# Mutating a minibinder against a NUDIX hydrolase

The target was a NUDIX hydrolase from Deinococci, possibly a single domain of the full protein. Enzymes of this family typically cleave nucleoside diphosphates linked to another chemical group.

The site spanned several strands, their neighboring loops and a few helix residues, mixing aromatic side chains with charges of both signs.

Target sequence: MAERDTPTPAPDAAGPVATDEVAGAGGVVFRPSGEVLLLGHREGSWVFPKGHVDPGESPLEAALREVAEEAGVRAHCPDETQRDETRYVNARGQARRITWFLLLTDDRAPALREALFPRGGFFTPEAAGAKLSFPEDRALLGRMLRRFEALRREAR

Starting minibinder, 89 residues: MPEFIDIVLPSGHVYRILVSALDSDDDYSGRPAPQVSLPSGFDSEADLREQARRLGLSPAQVERAEVVLDALRRFFAARDAEERAAAAQ

Folding the sequences together gives this model.
């Protein structure tokens, strides 16, 4: 029996630009109706709940925690492989990479707890798309809606 | 009612930020916007300062916006490099 394995090279250090992103996580949260959770930021934009991933926390744990803290919504993730990503620069000049999870809830309304988010609710995808200010956020909504619809078809 | 400032790079990349985010420590801030065509020699710092003057931004807000401009140079350079690498595969 002849065998030749090509050794896997050791991972090389990434270039200096690629390593300064700060990790975050958030949720695109659907009710069974297909309505989606948005929070209204006191400064006028409408957003999905998200925040930092704490030390020792997985991105999914962070997403569920931030949804609970910011919106008062109890959610769960039906399939962790249904994740997505967005990237941006915050006002402190930090590059952020946000892992997004498709989440489900039976809650009917948020229980708003933070002054930063004086408004919130579950909206139809059409109404949510109209409220979101940025094309990147609207594109994320579209991708997650398609994943949600696929999950519902598979559960039949 | 929310006011935005657009940070524009010589490449034509545009990044839209809520003016109120320039005073905030929270993580909610701007997003990429559609790219624009620009004349050669476009000066991002001069453009930023002109928008800041028109919007009445404080010196602290201008300083914060300049920090974001510097970070955006690295951000878009990294994304452009990733796109070139993906297209070559």
């Amino acid at each position: 029996m002849a065998e030749r394995d090509t050794p896997t090279p050791a991972p090389d250090a990434a270039g200096p630009v690629a390593t300064d992103e700060v990790a975050g996580a958030g949720g695109v949260v659907f009710r069974p109706s297909g309505e989606v959770l948005l929070l209204g930021h006191r400064e006028g934009s409408w957003v999905f709940p998200k925040g930092h991933v704490d030390p020792g926390e997985s991105p999914l744990e962070a997403a569920l925690r931030e949804v609970a803290e910011e919106a008062g919504v109890r959610a769960h993730c039906p399939d962790e492989t249904q994740r997505d990503e967005t990237r941006y620069v915050n006002a402190r000049g930090q590059a952020r990479r946000i892992t997004w999870f498709l989440l489900l809830t039976d809650d009917r309304a948020p229980a708003l707890r933070e002054a930063l988010f004086p408004r919130g609710g579950f909206f139809t995808p059409e109404a949510a798309g109209a409220k979101l200010s940025f094309p990147e956020d609207r594109a994320l909504l579209g991708r997650m809606l398609r994943r949600f619809e696929a999950l519902r078809r598979e559960a039949r | 009612m929310p006011e935005f400032i657009d940070i524009v790079l010589p490449s034509g990349h545009v990044y839209r930020i809520l003016v109120s985010a320039l005073d905030s420590d929270d993580d909610y801030s701007g997003r990429p916007a559609p790219q624009v065509s620009l004349p050669s020699g476009f000066d991002s710092e001069a453009d930023l300062r002109e928008q800041a003057r028109r919007l009445g931004l404080s010196p602290a807000q201008v300083e914060r916006a300049e920090v974001v401009l510097d970070a955006l140079r690295r951000f878009f350079a990294a994304r452009d490099a990733e796109e070139r690498a993906a297209a070559a595969q």

All structures and binding changes here were computed, not measured. Each candidate was made from the working design, the best up to that point, and compared with it.

## Tyr28 to Trp, Arg64 to Glu and Arg79 to Lys

Tyr28, in a binder loop, nestled among the target's His41, Val47, Lys50, Leu116 and Phe117. On the binder's third helix, Arg64 touched target Ala91 and Arg79 lay against target Arg87.

Together, the mutations were predicted to weaken binding greatly, and they were dropped. No reliable bound arrangement emerged. Tryptophan may have been too large for the tyrosine's niche, but its effect could not be separated from the others.

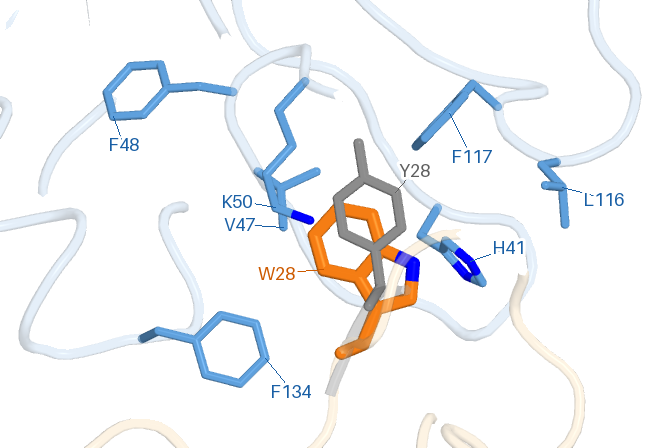
Tyr28 to Trp, with the old side chain in gray, the new one in orange, and target residues including His41, Lys50 and Phe117 in blue. The close-ups each come from a single predicted structure, whose polar contacts are dashed; some don't hold up in repeat predictions, and the text doesn't count them.

## Asp27 to Trp

The binder's loop residue Asp27 formed salt bridges with target Lys50 and Arg96, plus hydrogen bonds to Tyr88 and Asn90.

This mutation alone was expected to hurt badly, and the binder could no longer be placed with confidence. A bulky neutral ring probably could not replace a small carboxylate between two positive charges. Asp27 stayed.

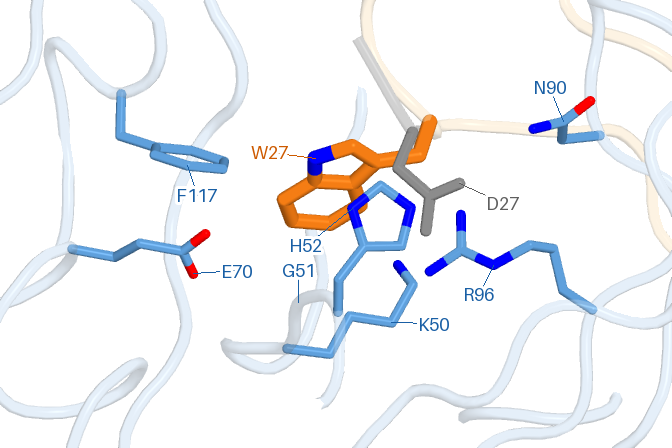
Asp27 to Trp near target Lys50, Asn90 and Arg96.

## Val67 to Arg

Val67, on the binder's third helix, only grazed target Arg92 and Gly93.

Predicted binding was essentially unchanged, so valine remained. The arginine found no lasting partner, although a few contacts shifted elsewhere. This position seemed too peripheral to matter much.

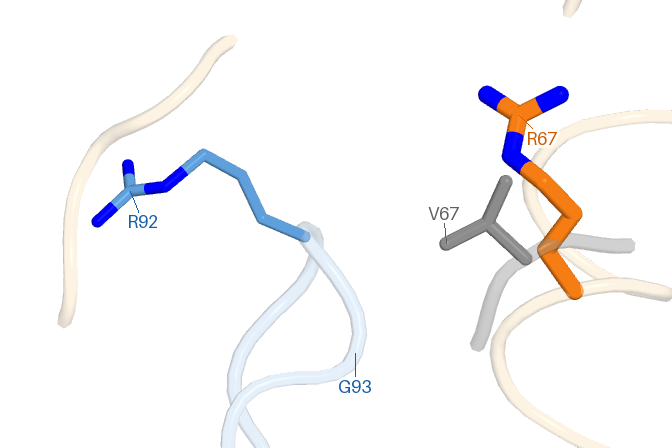
Val67 to Arg beside target Arg92 and Gly93.

## Leu18 to Phe, Leu72 to Met and Arg79 to Ala

Leu18, on the binder's second strand, brushed target Glu43 and Ser45. On the third helix, Leu72 rested on target Val89 and Arg79 on target Arg87.

The prediction was much weaker binding, with no dependable complex, and the candidate was discarded. Crowding at positions 18 or 72 was possible, as was a cost from losing the arginine's packing.

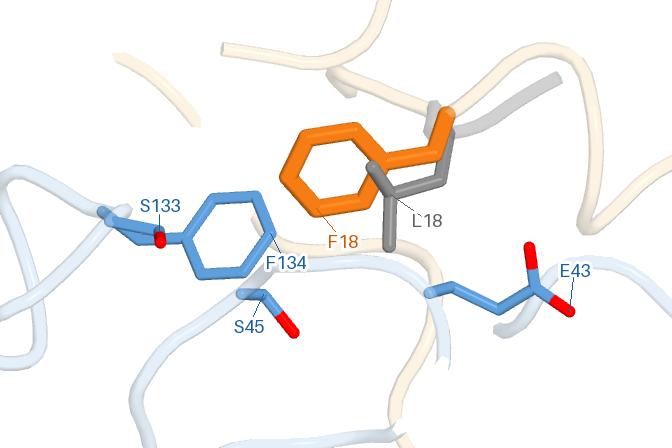
Leu18 to Phe with target Glu43, Ser45, Ser133 and Phe134.

## Glu82 to Leu

Late in the binder's third helix, Glu82 formed a salt bridge with target Arg87.

Leucine was expected to hurt and was not kept. The binder's placement became uncertain. The acid had probably both held target Arg87 and offset the nearby positive charge of binder Arg79.

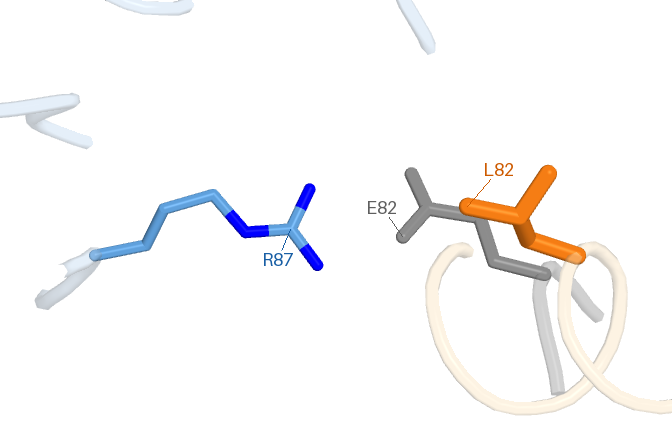
Glu82 to Leu, overlaid on the earlier pose, beside target Arg87.

## Asp25 to Thr

Asp25, in the binder's loop, made a backbone hydrogen bond to target Arg92.

The swap was predicted to weaken binding, so aspartate stayed. Threonine preserved that bond, and binder Pro32 even gained contact with target Glu136, so the contacts did not explain the result. A looser attraction between the acid and target Arg92 may have been lost.

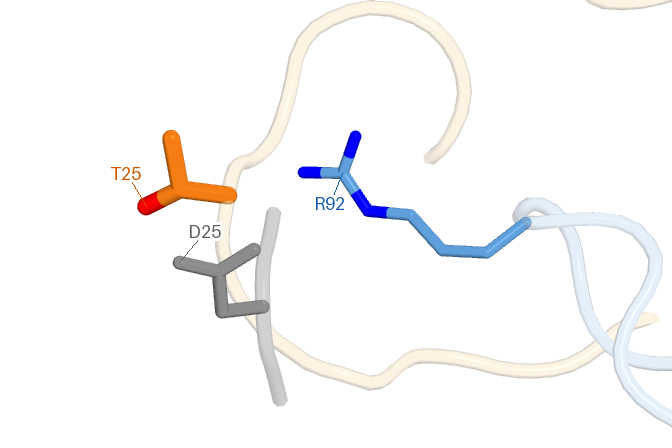
Asp25 to Thr next to target Arg92.

## Leu18 to Met, Asp27 to Glu and Leu72 to Lys

Binder Leu18 sat at the fringe of target Glu43 and Ser45, Asp27 bridged target Lys50 and Arg96, and Leu72 touched target Val89.

A large predicted loss of binding ruled this candidate out, and its bound geometry was unresolved. Glutamate kept the charge but may have reached too far, while lysine put a charge at a hydrophobic contact. Neither was tested alone.

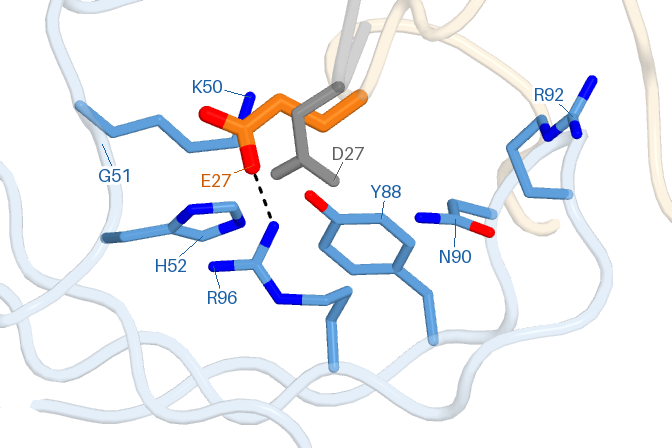
Asp27 to Glu among target Lys50, Tyr88, Asn90 and Arg96.

## Ser20 to Ala, Phe75 to Asp and Glu82 to Met

Ser20, in the binder's first helix, hydrogen-bonded to target Glu43. On the third helix, Phe75 covered target Arg87, Tyr88 and Val89, while Glu82 paired with that same arginine.

The trio was expected to hurt severely and was set aside. It gave no convincing complex, plausibly because a hydroxyl, an aromatic surface and a salt bridge were removed at once.

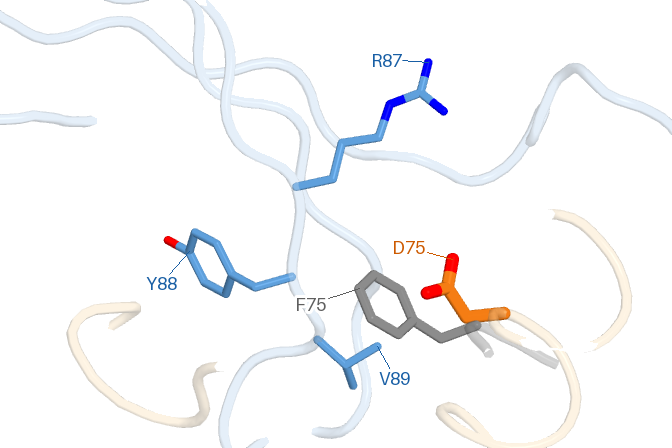
Phe75 to Asp against target Arg87, Tyr88 and Val89.

## Asp26 to Thr, Arg31 to Lys and Phe75 to Ala

The binder's loop residue Asp26 touched target Leu116, close to the like charge of Glu43. Arg31, on the third strand, lay against target Tyr88 and Phe134 and formed a salt bridge with Asp137. Binder Phe75 spanned target Arg87 through Val89.

Binding was predicted to weaken sharply, leaving the working design as it was. With no trustworthy structure, the cause stayed open: alanine lacked the ring, and lysine lacked arginine's flat, bond-rich tip.

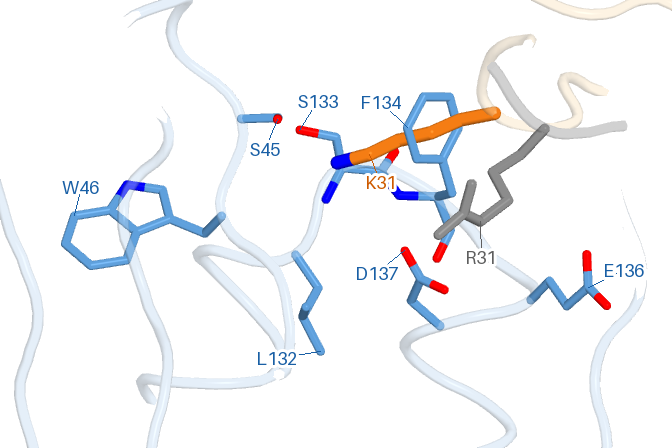
Arg31 to Lys, overlaid on the earlier pose, near target Phe134, Glu136 and Asp137.

## Ile17 to Tyr

Ile17, on the binder's second strand, had no consistent contact with the target.

Tyrosine was predicted to strengthen binding and joined the working design. It lay along target Val89, Asn90 and Ala91 and hydrogen-bonded to the Val89 backbone, a bond that binder Tyr15 gave up. Binder Arg64 also gained a hydrogen bond to the backbone of target Ala91 and contact with Arg92. The longer, hydroxyl-tipped side chain apparently closed a gap that isoleucine could not.

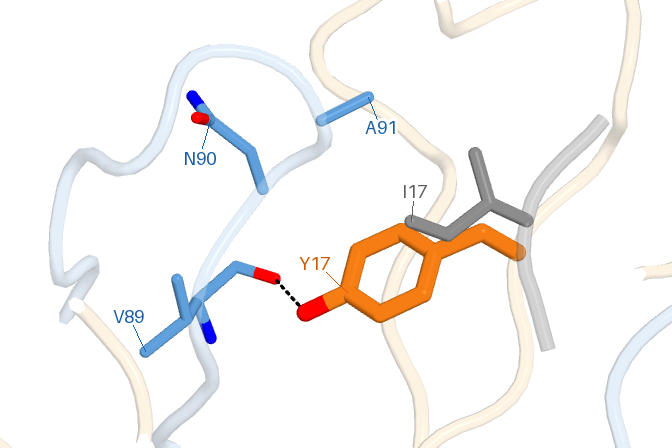
Ile17 to Tyr alongside target Val89, Asn90 and Ala91.

## Asp27 to Lys

In the updated binder, Asp27 still paired with target Lys50 and Arg96 and hydrogen-bonded to Asn90.

Reversing its charge was expected to hurt greatly, and aspartate was retained. No clear binding mode remained, most likely because the two positive target residues repelled the lysine.

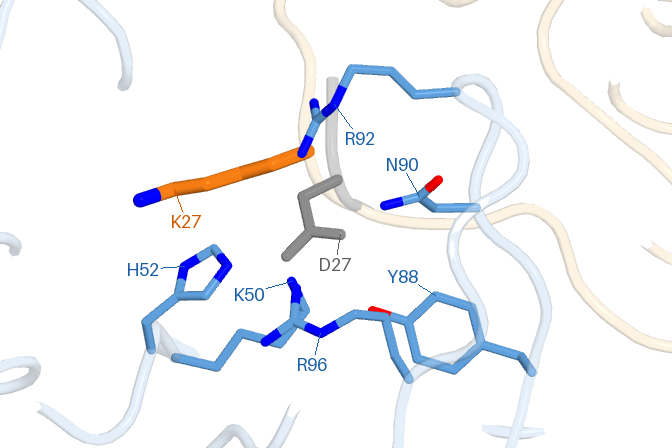
Asp27 to Lys, overlaid on the earlier pose, with target Lys50, Asn90 and Arg96.

## Leu18 to Glu

By now, Leu18 on the binder's second strand leaned on target Phe134.

This mutation was expected neither to help nor to hurt, and it was not adopted. Glutamate sat near the like charge of target Glu43, while binder Asp27 traded one hydrogen bond for another. The leucine's contact was apparently dispensable.

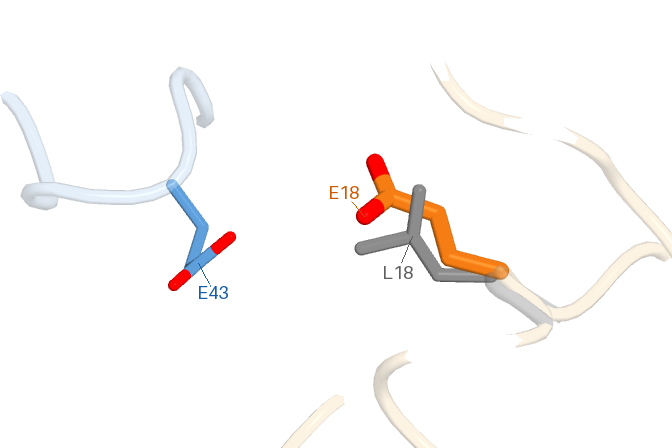
Leu18 to Glu near target Glu43, with the old binder overlaid on the new pose.

## Leu72 to Ala

From the binder's third helix, Leu72 packed against target Val89.

Trimming it was expected to help, and Ala72 was carried forward. Alanine hardly reached that valine, but binder Pro32 now met target Tyr88, and binder Phe75 reached target Glu21. Some contacts disappeared, including the salt bridge from binder Asp27 to target Lys50. The smaller side chain may have let the binder settle differently, though these mixed changes offered no clear explanation.

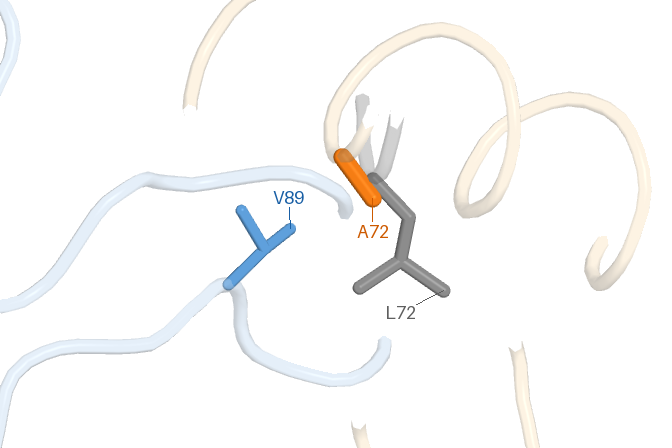
Leu72 to Ala opposite target Val89.

## Tyr15 to Gln, Ser29 to Gly and Gln89 to Arg

Tyr15, on the binder's second strand, touched target Tyr88. Its loop residue Ser29 skimmed target Tyr88, Asn90, Ala91 and Phe134. The binder's terminal Gln89 had no steady partner.

The combination was predicted to strengthen binding and became the working design. Gln15 kept the contact with target Tyr88 and added a hydrogen bond to the target Val89 backbone. Gly29 only grazed target Phe134, and binder Arg89 stayed unengaged. Binder Asp27 regained its salt bridge to target Lys50. The new bond and a more pliable loop were plausible contributors, but no mutation could be credited individually.

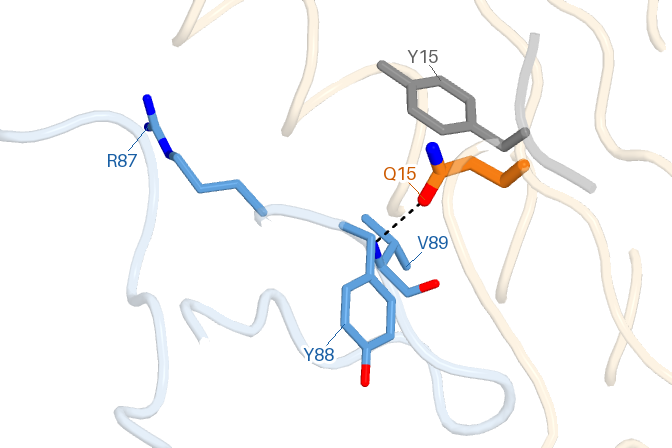
Tyr15 to Gln beside target Arg87, Tyr88 and Val89.

## Ser20 to Lys

Ser20, in the binder's first helix, rested against target Glu43.

Lysine was predicted to weaken binding drastically and was rejected. Despite the prospect of a salt bridge, the complex could not be modelled reliably. There may have been too little room for a long side chain.

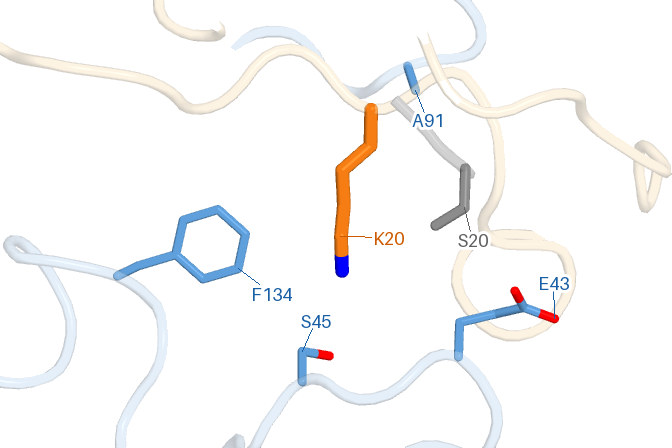
Ser20 to Lys, overlaid on the earlier pose, near target Glu43, Ser45 and Phe134.

## Tyr17 to Ile

Binder Tyr17 stretched over target Val89, Asn90 and Ala91, bonding to the Val89 backbone.

Going back to isoleucine was expected to hurt, so tyrosine stayed. Ile17 touched only target Ala91 and made no hydrogen bond, and binder Arg64 lost contact with target Arg92. This agreed with the forward mutation, suggesting that tyrosine's reach and hydroxyl mattered in both backgrounds.

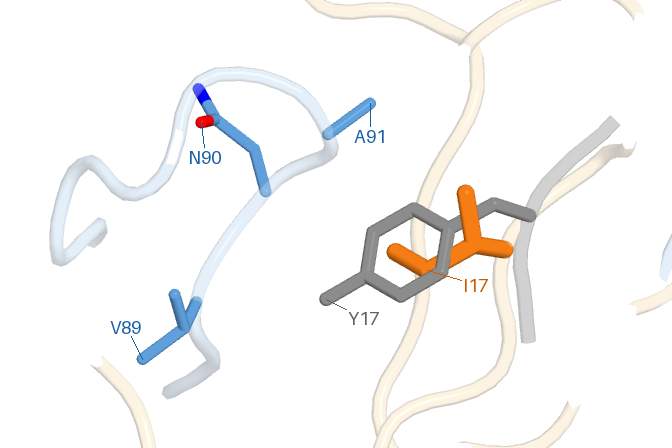
Tyr17 to Ile with target Val89, Asn90 and Ala91.

## The final design

The best design carried five mutations: Tyr15 to Gln, Ile17 to Tyr, Ser29 to Gly, Leu72 to Ala and Gln89 to Arg. It was predicted to bind far more strongly than the start, with a confidently modelled interface.

Final sequence: MPEFIDIVLPSGHVQRYLVSALDSDDDYGGRPAPQVSLPSGFDSEADLREQARRLGLSPAQVERAEVVLDAARRFFAARDAEERAAAAR

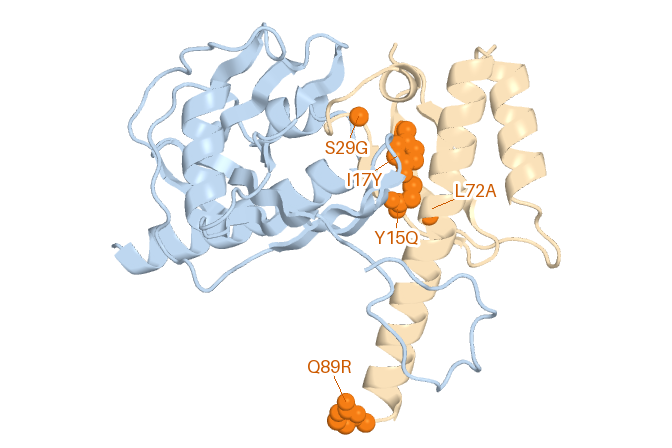
The final complex, with the target in pale blue, the binder in pale orange and the mutated side chains as orange spheres.

## What this target wants from a binder

The predictions favor aspartate at binder position 27, between target Lys50 and Arg96, with further acids at 25, near target Arg92, and at 82, facing target Arg87. Along the target stretch from Tyr88 to Ala91, they favor side chains that both pack and hydrogen-bond to the backbone: tyrosine at 17 and, less certainly, glutamine at 15. At position 72, they prefer small alanine to leucine.

Three other binder residues carried much of the modelled interface, although they were mutated only in groups. Aromatic Tyr28 filled the niche by target His41 and Phe117, Phe75 covered the target strand around Tyr88, and Arg31 paired with target Asp137.

The predictions argue against bulk or positive charge at 27, lysine in place of the small serine at 20, and neutral replacements such as threonine at 25 or leucine at 82. The charges tried at 18 and 67 were tolerated, but brought no predicted gain.